Side-chain replacements in a minibinder against a Thalassospira PepSY domain protein

The target was a PepSY domain-containing protein from Thalassospira, possibly a single domain of it: MLKILAAVVALSTYGFLPTLASAEEVSCNAPKDQWQKPEALQTMLEAKGWKVKRIKTEDGCYEVYALDDKGERVETFFDPASLEAVNKKDGD

The starting design was an 88-residue minibinder: SNRQAAIRLLILQQVPLWIQQYKEEQRQQGQQKPSDAQIRKLFKRIARLSRKIVLDLTADEENNNPMDEVLDDDFEKEIYRRIKRALQ

A model of the two together, with the target as the first chain:
Amino acid sequence: MLKILAAVVALSTYGFLPTLASAEEVSCNAPKDQWQKPEALQTMLEAKGWKVKRIKTEDGCYEVYALDDKGERVETFFDPASLEAVNKKDGD
Amino acid sequence: SNRQAAIRLLILQQVPLWIQQYKEEQRQQGQQKPSDAQIRKLFKRIARLSRKIVLDLTADEENNNPMDEVLDDDFEKEIYRRIKRALQ
């Protein structure tokens, strides 16, 4: 246990951990009365083969923590009204 | 659990480094003292990074909710206090 903690501390100095620049600001502005339930988003993603671990609300968006259809870990933001993934370039 | 405590210590060790990176961003923009809104935005960025660390380090746990166990409200409040102390 202590050896594992020491190894994790040493690795943090080599940039395996995320930097602040990698945490881009993401926001959505759909009115609350147009929001679909998070269960609808979960059902949609599971139909695509995702294994959803958590859906959170962050900055007006749904933030999803999941395994995608290839089993890879993903963190993706969705517009809560349209249930479309948030695109950085266009903002909708 | 010992894993939860270790992940929290790692995150607390990273918080001052993320704050230093933020201060450098602000110096390049010529800003000196962040507003309350800017501090709240930084907290959200740091919380997101903390969640990524928890997800990565608990990827081998099935159907456990380690996110709520590691990043509970009290721990997130502690992170926020550290950000405010460092930037005020």

The site had two parts. One was a largely hydrophobic N-terminal stretch of helix and loop, ending in the acidic Glu24 and Glu25. The other was a face of strands from Lys53 to Phe77, where Tyr65 lay among charged side chains. All structures and effects on binding here were predicted by computer, and none was measured. Each mutant was made from the best design so far, the baseline, and compared with it. Replaced residues are always the binder's, and the residues they touched are the target's.

The first mutant had phenylalanine in place of Leu55, in helix 2, and valine in place of Ala59, in the following loop. The old residues had no assignable contacts, since the starting design could not be placed reliably. The mutant's predicted grip was far tighter, and it became the baseline. Phe55 lay against Lys53, Tyr65, Ala66, Arg73 and Glu75, and Val59 against Lys53, Leu67 and Arg73. Long charged side chains offer greasy stems, and the pair probably anchored the binder among these, though their shares could not be separated.

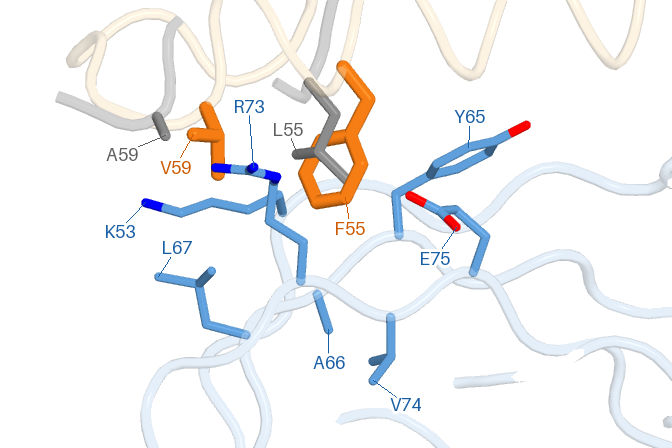
Phenylalanine for Leu55 and valine for Ala59, with old side chains gray, new ones orange, and target residues including Lys53, Tyr65, Leu67 and Arg73 blue. Dashes in these pictures mark polar contacts in a single prediction; the text goes by what most predictions agree on, which may be fewer bonds.

The next had valine in place of Leu10, aspartate in place of Glu25, asparagine in place of Lys44 and phenylalanine in place of Arg48. Leu10 had touched Val8 and Leu17, binder Glu25 had sat near Glu24, and Lys44 had paired with Asp59. Arg48 had met Ala23 and Phe77 and hydrogen-bonded to the Glu24 backbone. Modelled in complex, this seemed a weaker binder. Phe48 added packing against Glu63 and Glu75, but the hydrogen bond and salt bridge were gone and Val10 reached only Val8, plausibly a poor exchange.

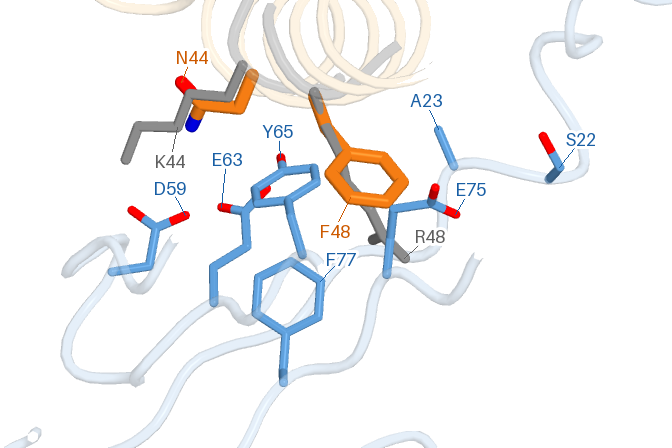
Phenylalanine for Arg48 and asparagine for Lys44, with target Ala23, Asp59, Glu63, Glu75 and Phe77.

Tryptophan then went in place of both Phe55, on the strand face, and Leu57, which grazed Leu11. Predicted binding was reduced. Trp55 kept most of the old neighbours and hydrogen-bonded to Arg73 and Val74, but lost Glu75, while Trp57 made only glancing contact. Several distant contacts vanished, so the added bulk may have disturbed the seating.

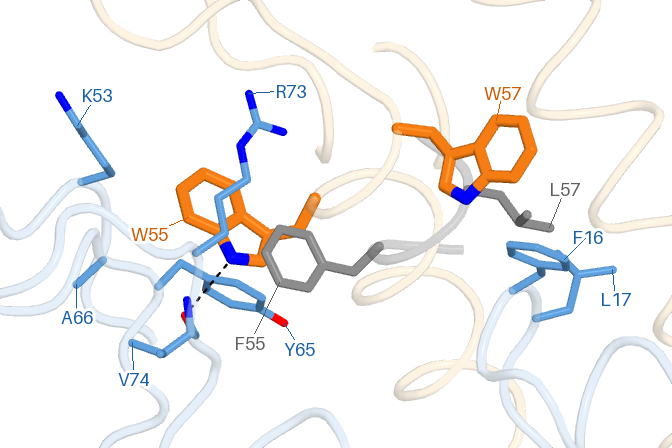
Tryptophans for Phe55 and Leu57, with target Leu17, Lys53, Tyr65, Arg73 and Val74.

Another mutant combined valine in place of Leu49, arginine in place of Lys52, alanine in place of Val59 and isoleucine in place of Met67. Leu49 had covered Pro18, Thr19, Leu20 and Ala23, and Lys52 had touched Pro18 and paired with Glu75. Val59 had met Lys53, Leu67 and Arg73, and Met67 had met Tyr65. Computed affinity slipped. Arg52 kept the salt bridge and Ile67 added Arg54, but Val49 retained only Pro18 and Ala59 only Arg73. Shortening two hydrophobic side chains was the likeliest cost.

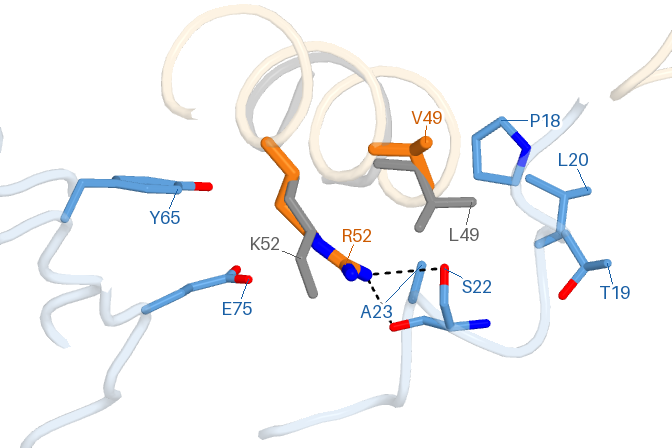
Valine for Leu49 and arginine for Lys52, with target Pro18, Thr19, Leu20, Ala23 and Glu75.

Next came methionine in place of Gln14, which touched Leu17, and glutamate in place of Arg45, which bonded to the backbone of Leu20 and Ala23 and paired with Glu24. The predicted grip was far looser. Met14 added Val8, but Glu45 lost all the arginine's contacts and sat near the target's Glu25. A carboxylate cannot donate hydrogen bonds to backbone carbonyls, and this acidic neighbourhood probably repelled it.

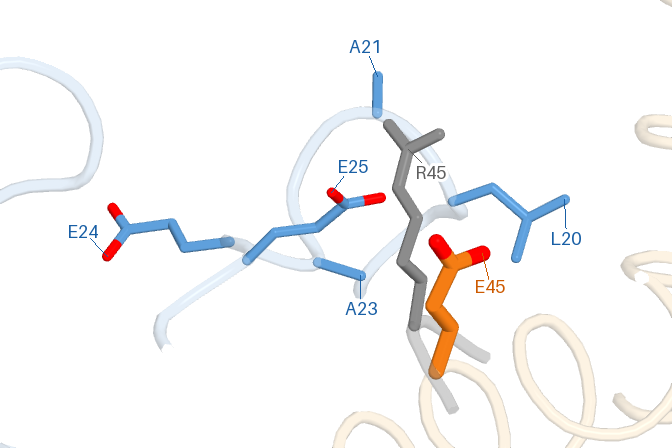
Glutamate for Arg45, with target Leu20, Ala23, Glu24 and Glu25.

Arginine in place of Phe55, the ring against Tyr65, was tried with lysine in place of the peripheral Leu57. The modelled complex suggested a much weaker binder, and the pose shifted. Arg55 paired with Glu75 and touched Arg73 but left Lys53, Tyr65 and Ala66, while Lys57 made no lasting contact. New salt bridges apparently could not substitute for the ring's packing.

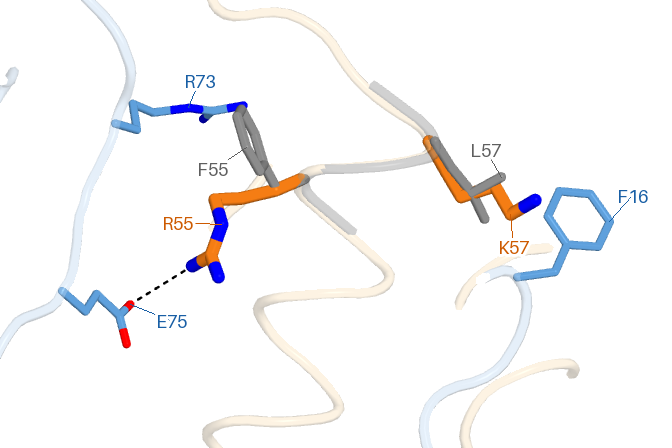
Arginine for Phe55 and lysine for Leu57, with the old binder laid onto the new pose, beside target Phe16, Arg73 and Glu75.

The following mutant had tyrosine in place of Leu10, which met Val8 and Leu17, and aspartate in place of Asn65, a loop residue brushing Arg54. Predicted binding was essentially unaltered, and the baseline stayed. Asp65 formed a salt bridge with Arg54 while Tyr10 only skimmed its neighbours. Either the effects cancelled or neither mattered much.

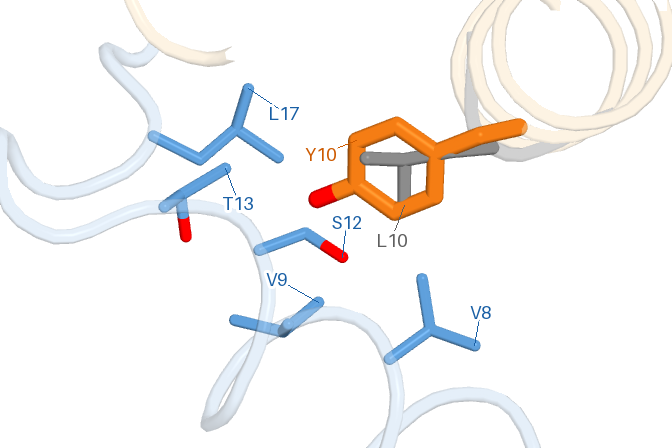
Tyrosine for Leu10, with target Val8, Ser12 and Leu17.

Methionine then went in place of both Phe55 and Leu57, with glutamine in place of Asn64 and alanine in place of Asn65. Only Phe55 had made substantial contact; the asparagines had brushed Arg54, and Asn64 also Lys53. Computed affinity fell sharply. Met55 kept Lys53, Tyr65 and Arg73 but lost Ala66 and Glu75, and the other three lost touch. A flexible chain presumably filled the space less well than a flat ring.

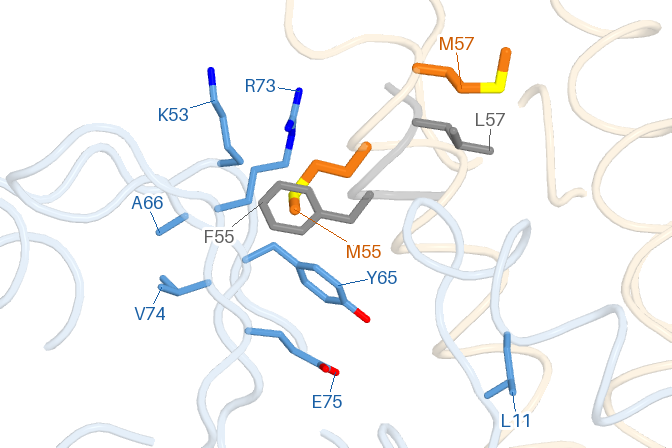
Methionines for Phe55 and Leu57, with target Leu11, Lys53, Tyr65, Ala66 and Arg73.

Alanine in place of Gln21, which lay against Leu20 and bonded to its backbone, was paired with tyrosine in place of Phe55 on the strand face. The predicted grip was much looser. Ala21 still touched Leu20 but lost the hydrogen bond. Tyr55 bonded to the Ala66 backbone yet lost Lys53 and Glu75, suggesting that the hydroxyl repositioned the ring. Either change could have been responsible.

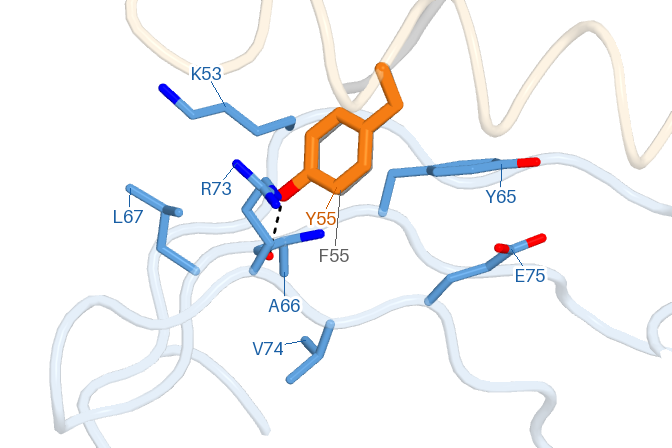
Tyrosine for Phe55, with target Lys53, Tyr65, Ala66, Arg73 and Glu75.

Tyrosine in place of Phe55 was also combined with leucine in place of Arg45, the partner of Leu20, Ala23 and Glu24. In the model this seemed a far weaker binder, with no dependable placement and so no contacts to read. Leucine cannot make the arginine's hydrogen bonds, and both halves of the interface may have suffered at once.

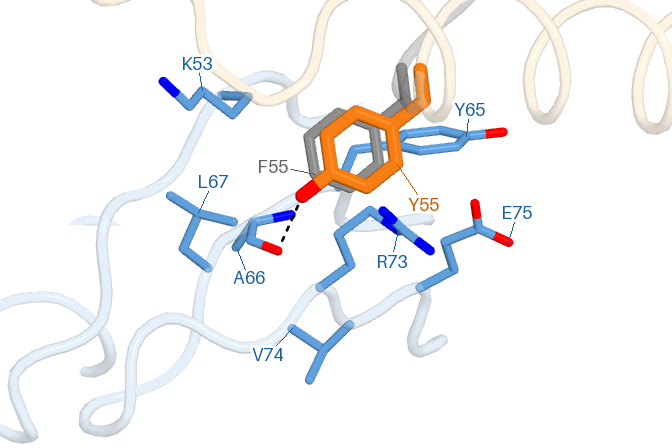
Tyrosine for Phe55, shown with target Lys53, Tyr65, Leu67 and Arg73.

The next mutant carried lysine in place of Ala37, arginine in place of Lys52, asparagine in place of Asp56 and lysine in place of Asp60. Ala37 and Asp60 had no steady partners. Lys52 had met Pro18 and Glu75, and Asp56 had paired with Arg73 while lying near Glu75. Predicted binding was enhanced, and all four were carried forward. Arg52 kept both partners and added hydrogen bonds to Ser22, Asn56 made a backbone hydrogen bond to Arg73, and the lysines made no steady contact. Extra bonding and less repulsion from Glu75 may have helped, though Arg52 had also appeared in a weaker mutant, without the Ser22 bonds.

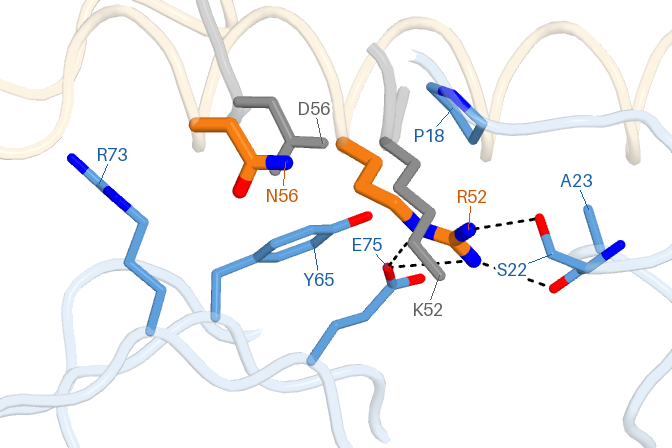
Arginine for Lys52 and asparagine for Asp56, with target Pro18, Ser22, Arg73 and Glu75.

Then came glutamate in place of Ala5, which had no steady contact, and leucine in place of Glu61, which grazed Lys53. Computed affinity climbed, and this became the baseline. Neither new side chain held the target. Binder Arg48 gained a hydrogen bond to the Ala23 backbone, but the contacts did not really explain the result.

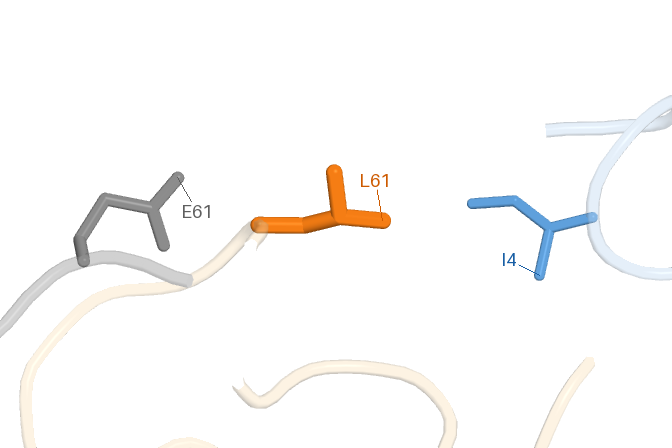
Leucine for Glu61, with the old binder laid onto the new pose and target Ile4 drawn.

Another had asparagine in place of Lys44, glutamine in place of Leu49, valine in place of Arg51 and leucine in place of Val59. Lys44 had paired with Asp59, Leu49 had covered the Pro18 to Ala23 segment, and Val59 had met Lys53, Leu67 and Arg73. Arg51 had bridged Glu58 and Glu63, leaned on Lys56 and bonded to Tyr65. The predicted grip was far looser, and the pose became uncertain. With so many contacts altered, no single cause could be assigned.

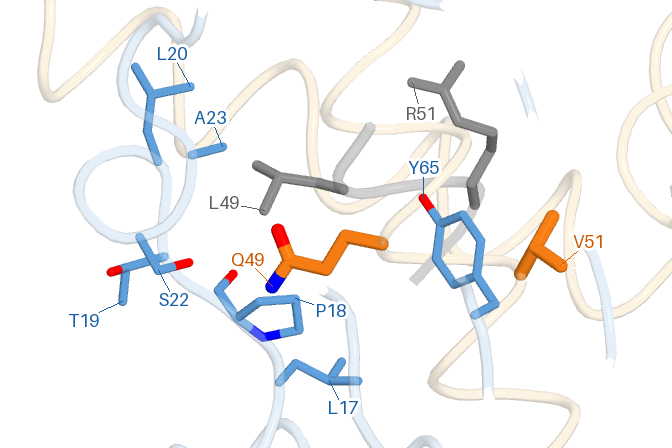
Glutamine for Leu49 and valine for Arg51, with the mutant laid onto the earlier design's pose, near target Pro18, Leu20, Ala23 and Tyr65.

Tyrosine went in place of both Arg3 and Arg51, with methionine in place of Leu49 and arginine in place of Asp68. Arg3 had brushed Ile4, Arg51 had held Glu58 and Glu63, Leu49 had covered the Pro18 segment, and Asp68 had paired with Arg54. The modelled mutant seemed much weaker. Tyr3 gained packing, and Met49 traded Thr19 and Ala23 for Ala21. Tyr51 touched Arg54, Lys56 and Tyr65 but lacked the salt bridges, and Arg68 faced the like-charged Arg54. Lost charge pairing probably outweighed the new contacts.

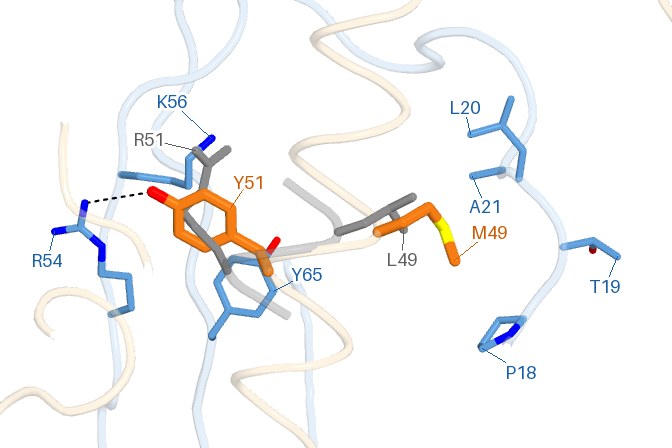
Tyrosine for Arg51 and methionine for Leu49, with target Pro18, Leu20, Arg54, Lys56 and Tyr65.

Glutamate in place of Arg51, the partner of Glu58 and Glu63, came with alanine in place of Lys60, which just reached Gly71. Predicted binding was greatly reduced. Ala60 lost its slight contact. Glu51 kept Tyr65 and paired with Lys56 but now sat near Glu63, suggesting that the two acids mattered more here than the lysine.

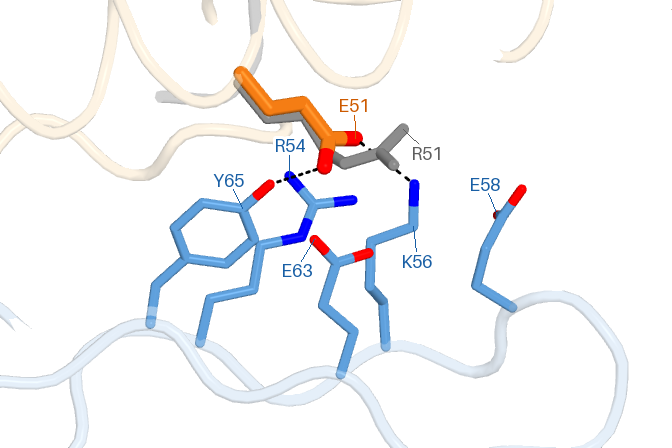
Glutamate for Arg51, with target Lys56, Glu58, Glu63 and Tyr65.

Next were lysine in place of the binder's Glu25, which skimmed Leu20 and Ala21, and glutamine in place of Arg45, which bonded to the backbone of Leu20 and Ala23. Computed affinity slipped. Lys25 found no partner, and Gln45 kept the packing but only the Ala23 bond. Binder Arg48 lost its own bond to Ala23 while pairing with Glu75. Glutamine seemed only a partial substitute for arginine.

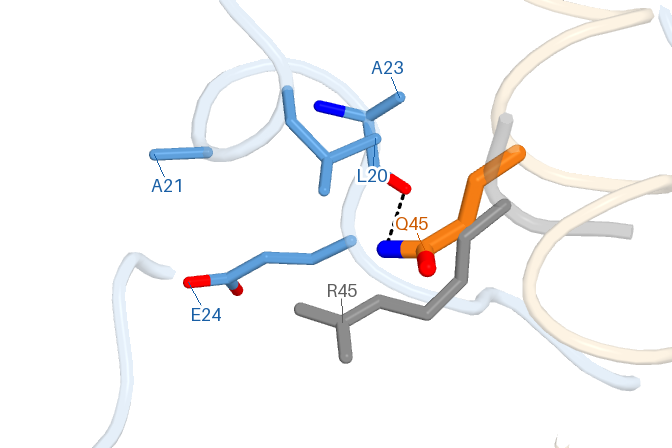
Glutamine for Arg45, with target Leu20, Ala21, Ala23 and Glu24.

Helix 1 then received valine in place of Ala6, which had no steady contact, and isoleucine in place of Trp18, which bonded to the Pro18 backbone. The predicted grip was far looser. Val6 touched Ile4 and Ile18 touched Leu20, but the hydrogen bond disappeared, as did the contacts of binder Gln14 with Leu17 and binder Leu49 with Leu20. The indole may have helped position this whole target segment.

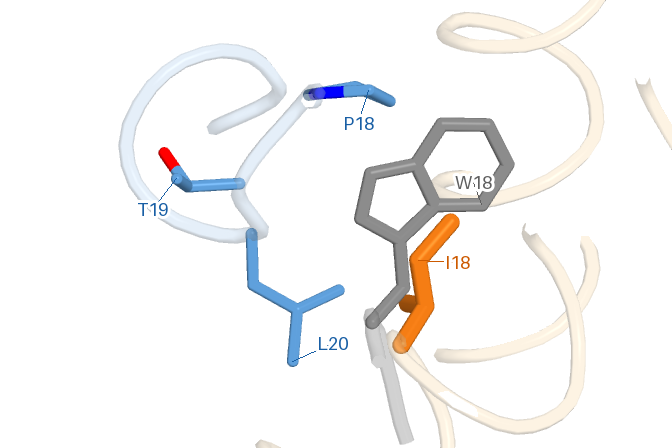
Isoleucine for Trp18, with target Pro18, Thr19 and Leu20.

Isoleucine in place of the binder's Leu17 was tried with aspartate in place of Asn63, neither old residue having a steady partner. In the model this seemed about as good a binder, and the baseline stayed. The new side chains also stayed clear of the target, which probably explained the tolerance.

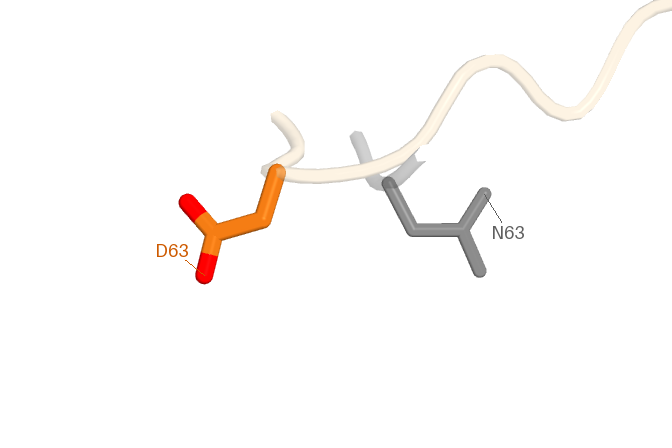
Aspartate for Asn63, with the old binder laid onto the new pose and no target residue close enough to draw.

Tryptophan went in place of both Arg45, bonded to Leu20 and Ala23, and Arg51, paired with Glu58 and Glu63. Predicted binding was severely reduced, and no reliable pose emerged. Bulky neutral rings presumably could not reproduce the arginines' polar contacts.

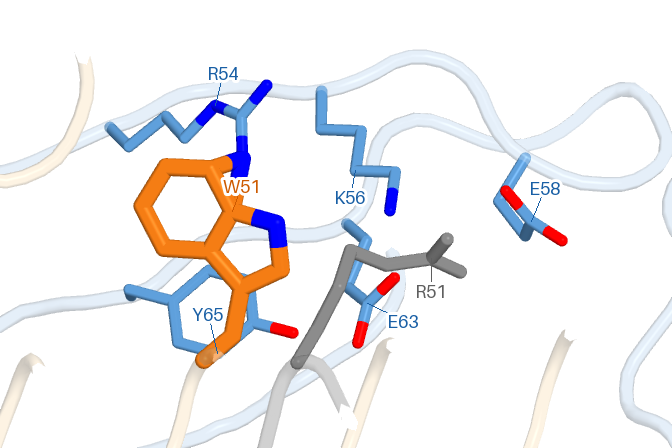
Tryptophan for Arg51, with target Lys56, Glu58, Glu63 and Tyr65.

The best design therefore carried Glu5, Lys37, Arg52, Phe55, Asn56, Val59, Lys60 and Leu61. It had a confidently modelled interface and was predicted to bind far better than the start.

Its sequence was: SNRQEAIRLLILQQVPLWIQQYKEEQRQQGQQKPSDKQIRKLFKRIARLSRRIVFNLTVKLENNNPMDEVLDDDFEKEIYRRIKRALQ

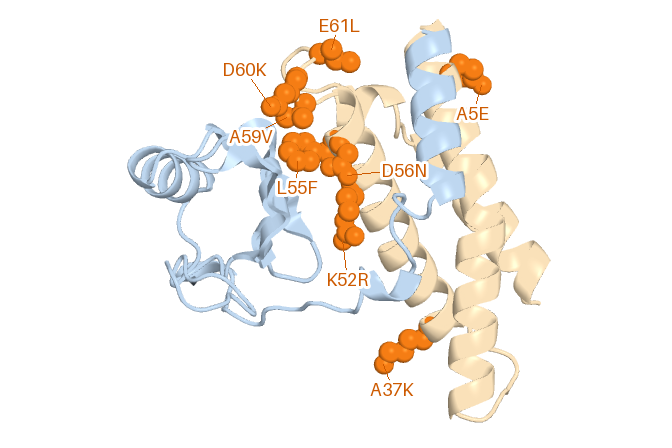
The whole final complex, with the target pale blue, the binder pale orange and side chains that differ from the start as orange spheres.

Although no replacement was tested alone, the predictions favored a helix 2 that joined both parts of the site. On the strand face they favored phenylalanine at binder position 55 against target Tyr65 and Arg73, valine at 59 beside Leu67, and arginine at 51 for Glu58 and Glu63. Along the target's Pro18 to Glu24 segment they favored leucine at 49 for packing, and hydrogen-bond donors for the backbone: arginines at 45, 48 and 52, with Trp18 and Gln21 from helix 1. Binder Lys44 and Asp68 supplied charge partners for target Asp59 and Arg54, and neutral Asn56 avoided an acid beside Glu75. The predictions argued against acids or neutral residues at 45 and 51, shorter side chains at 49 and 59, and even close relatives of phenylalanine at 55. New contacts generally did not make up for losing these.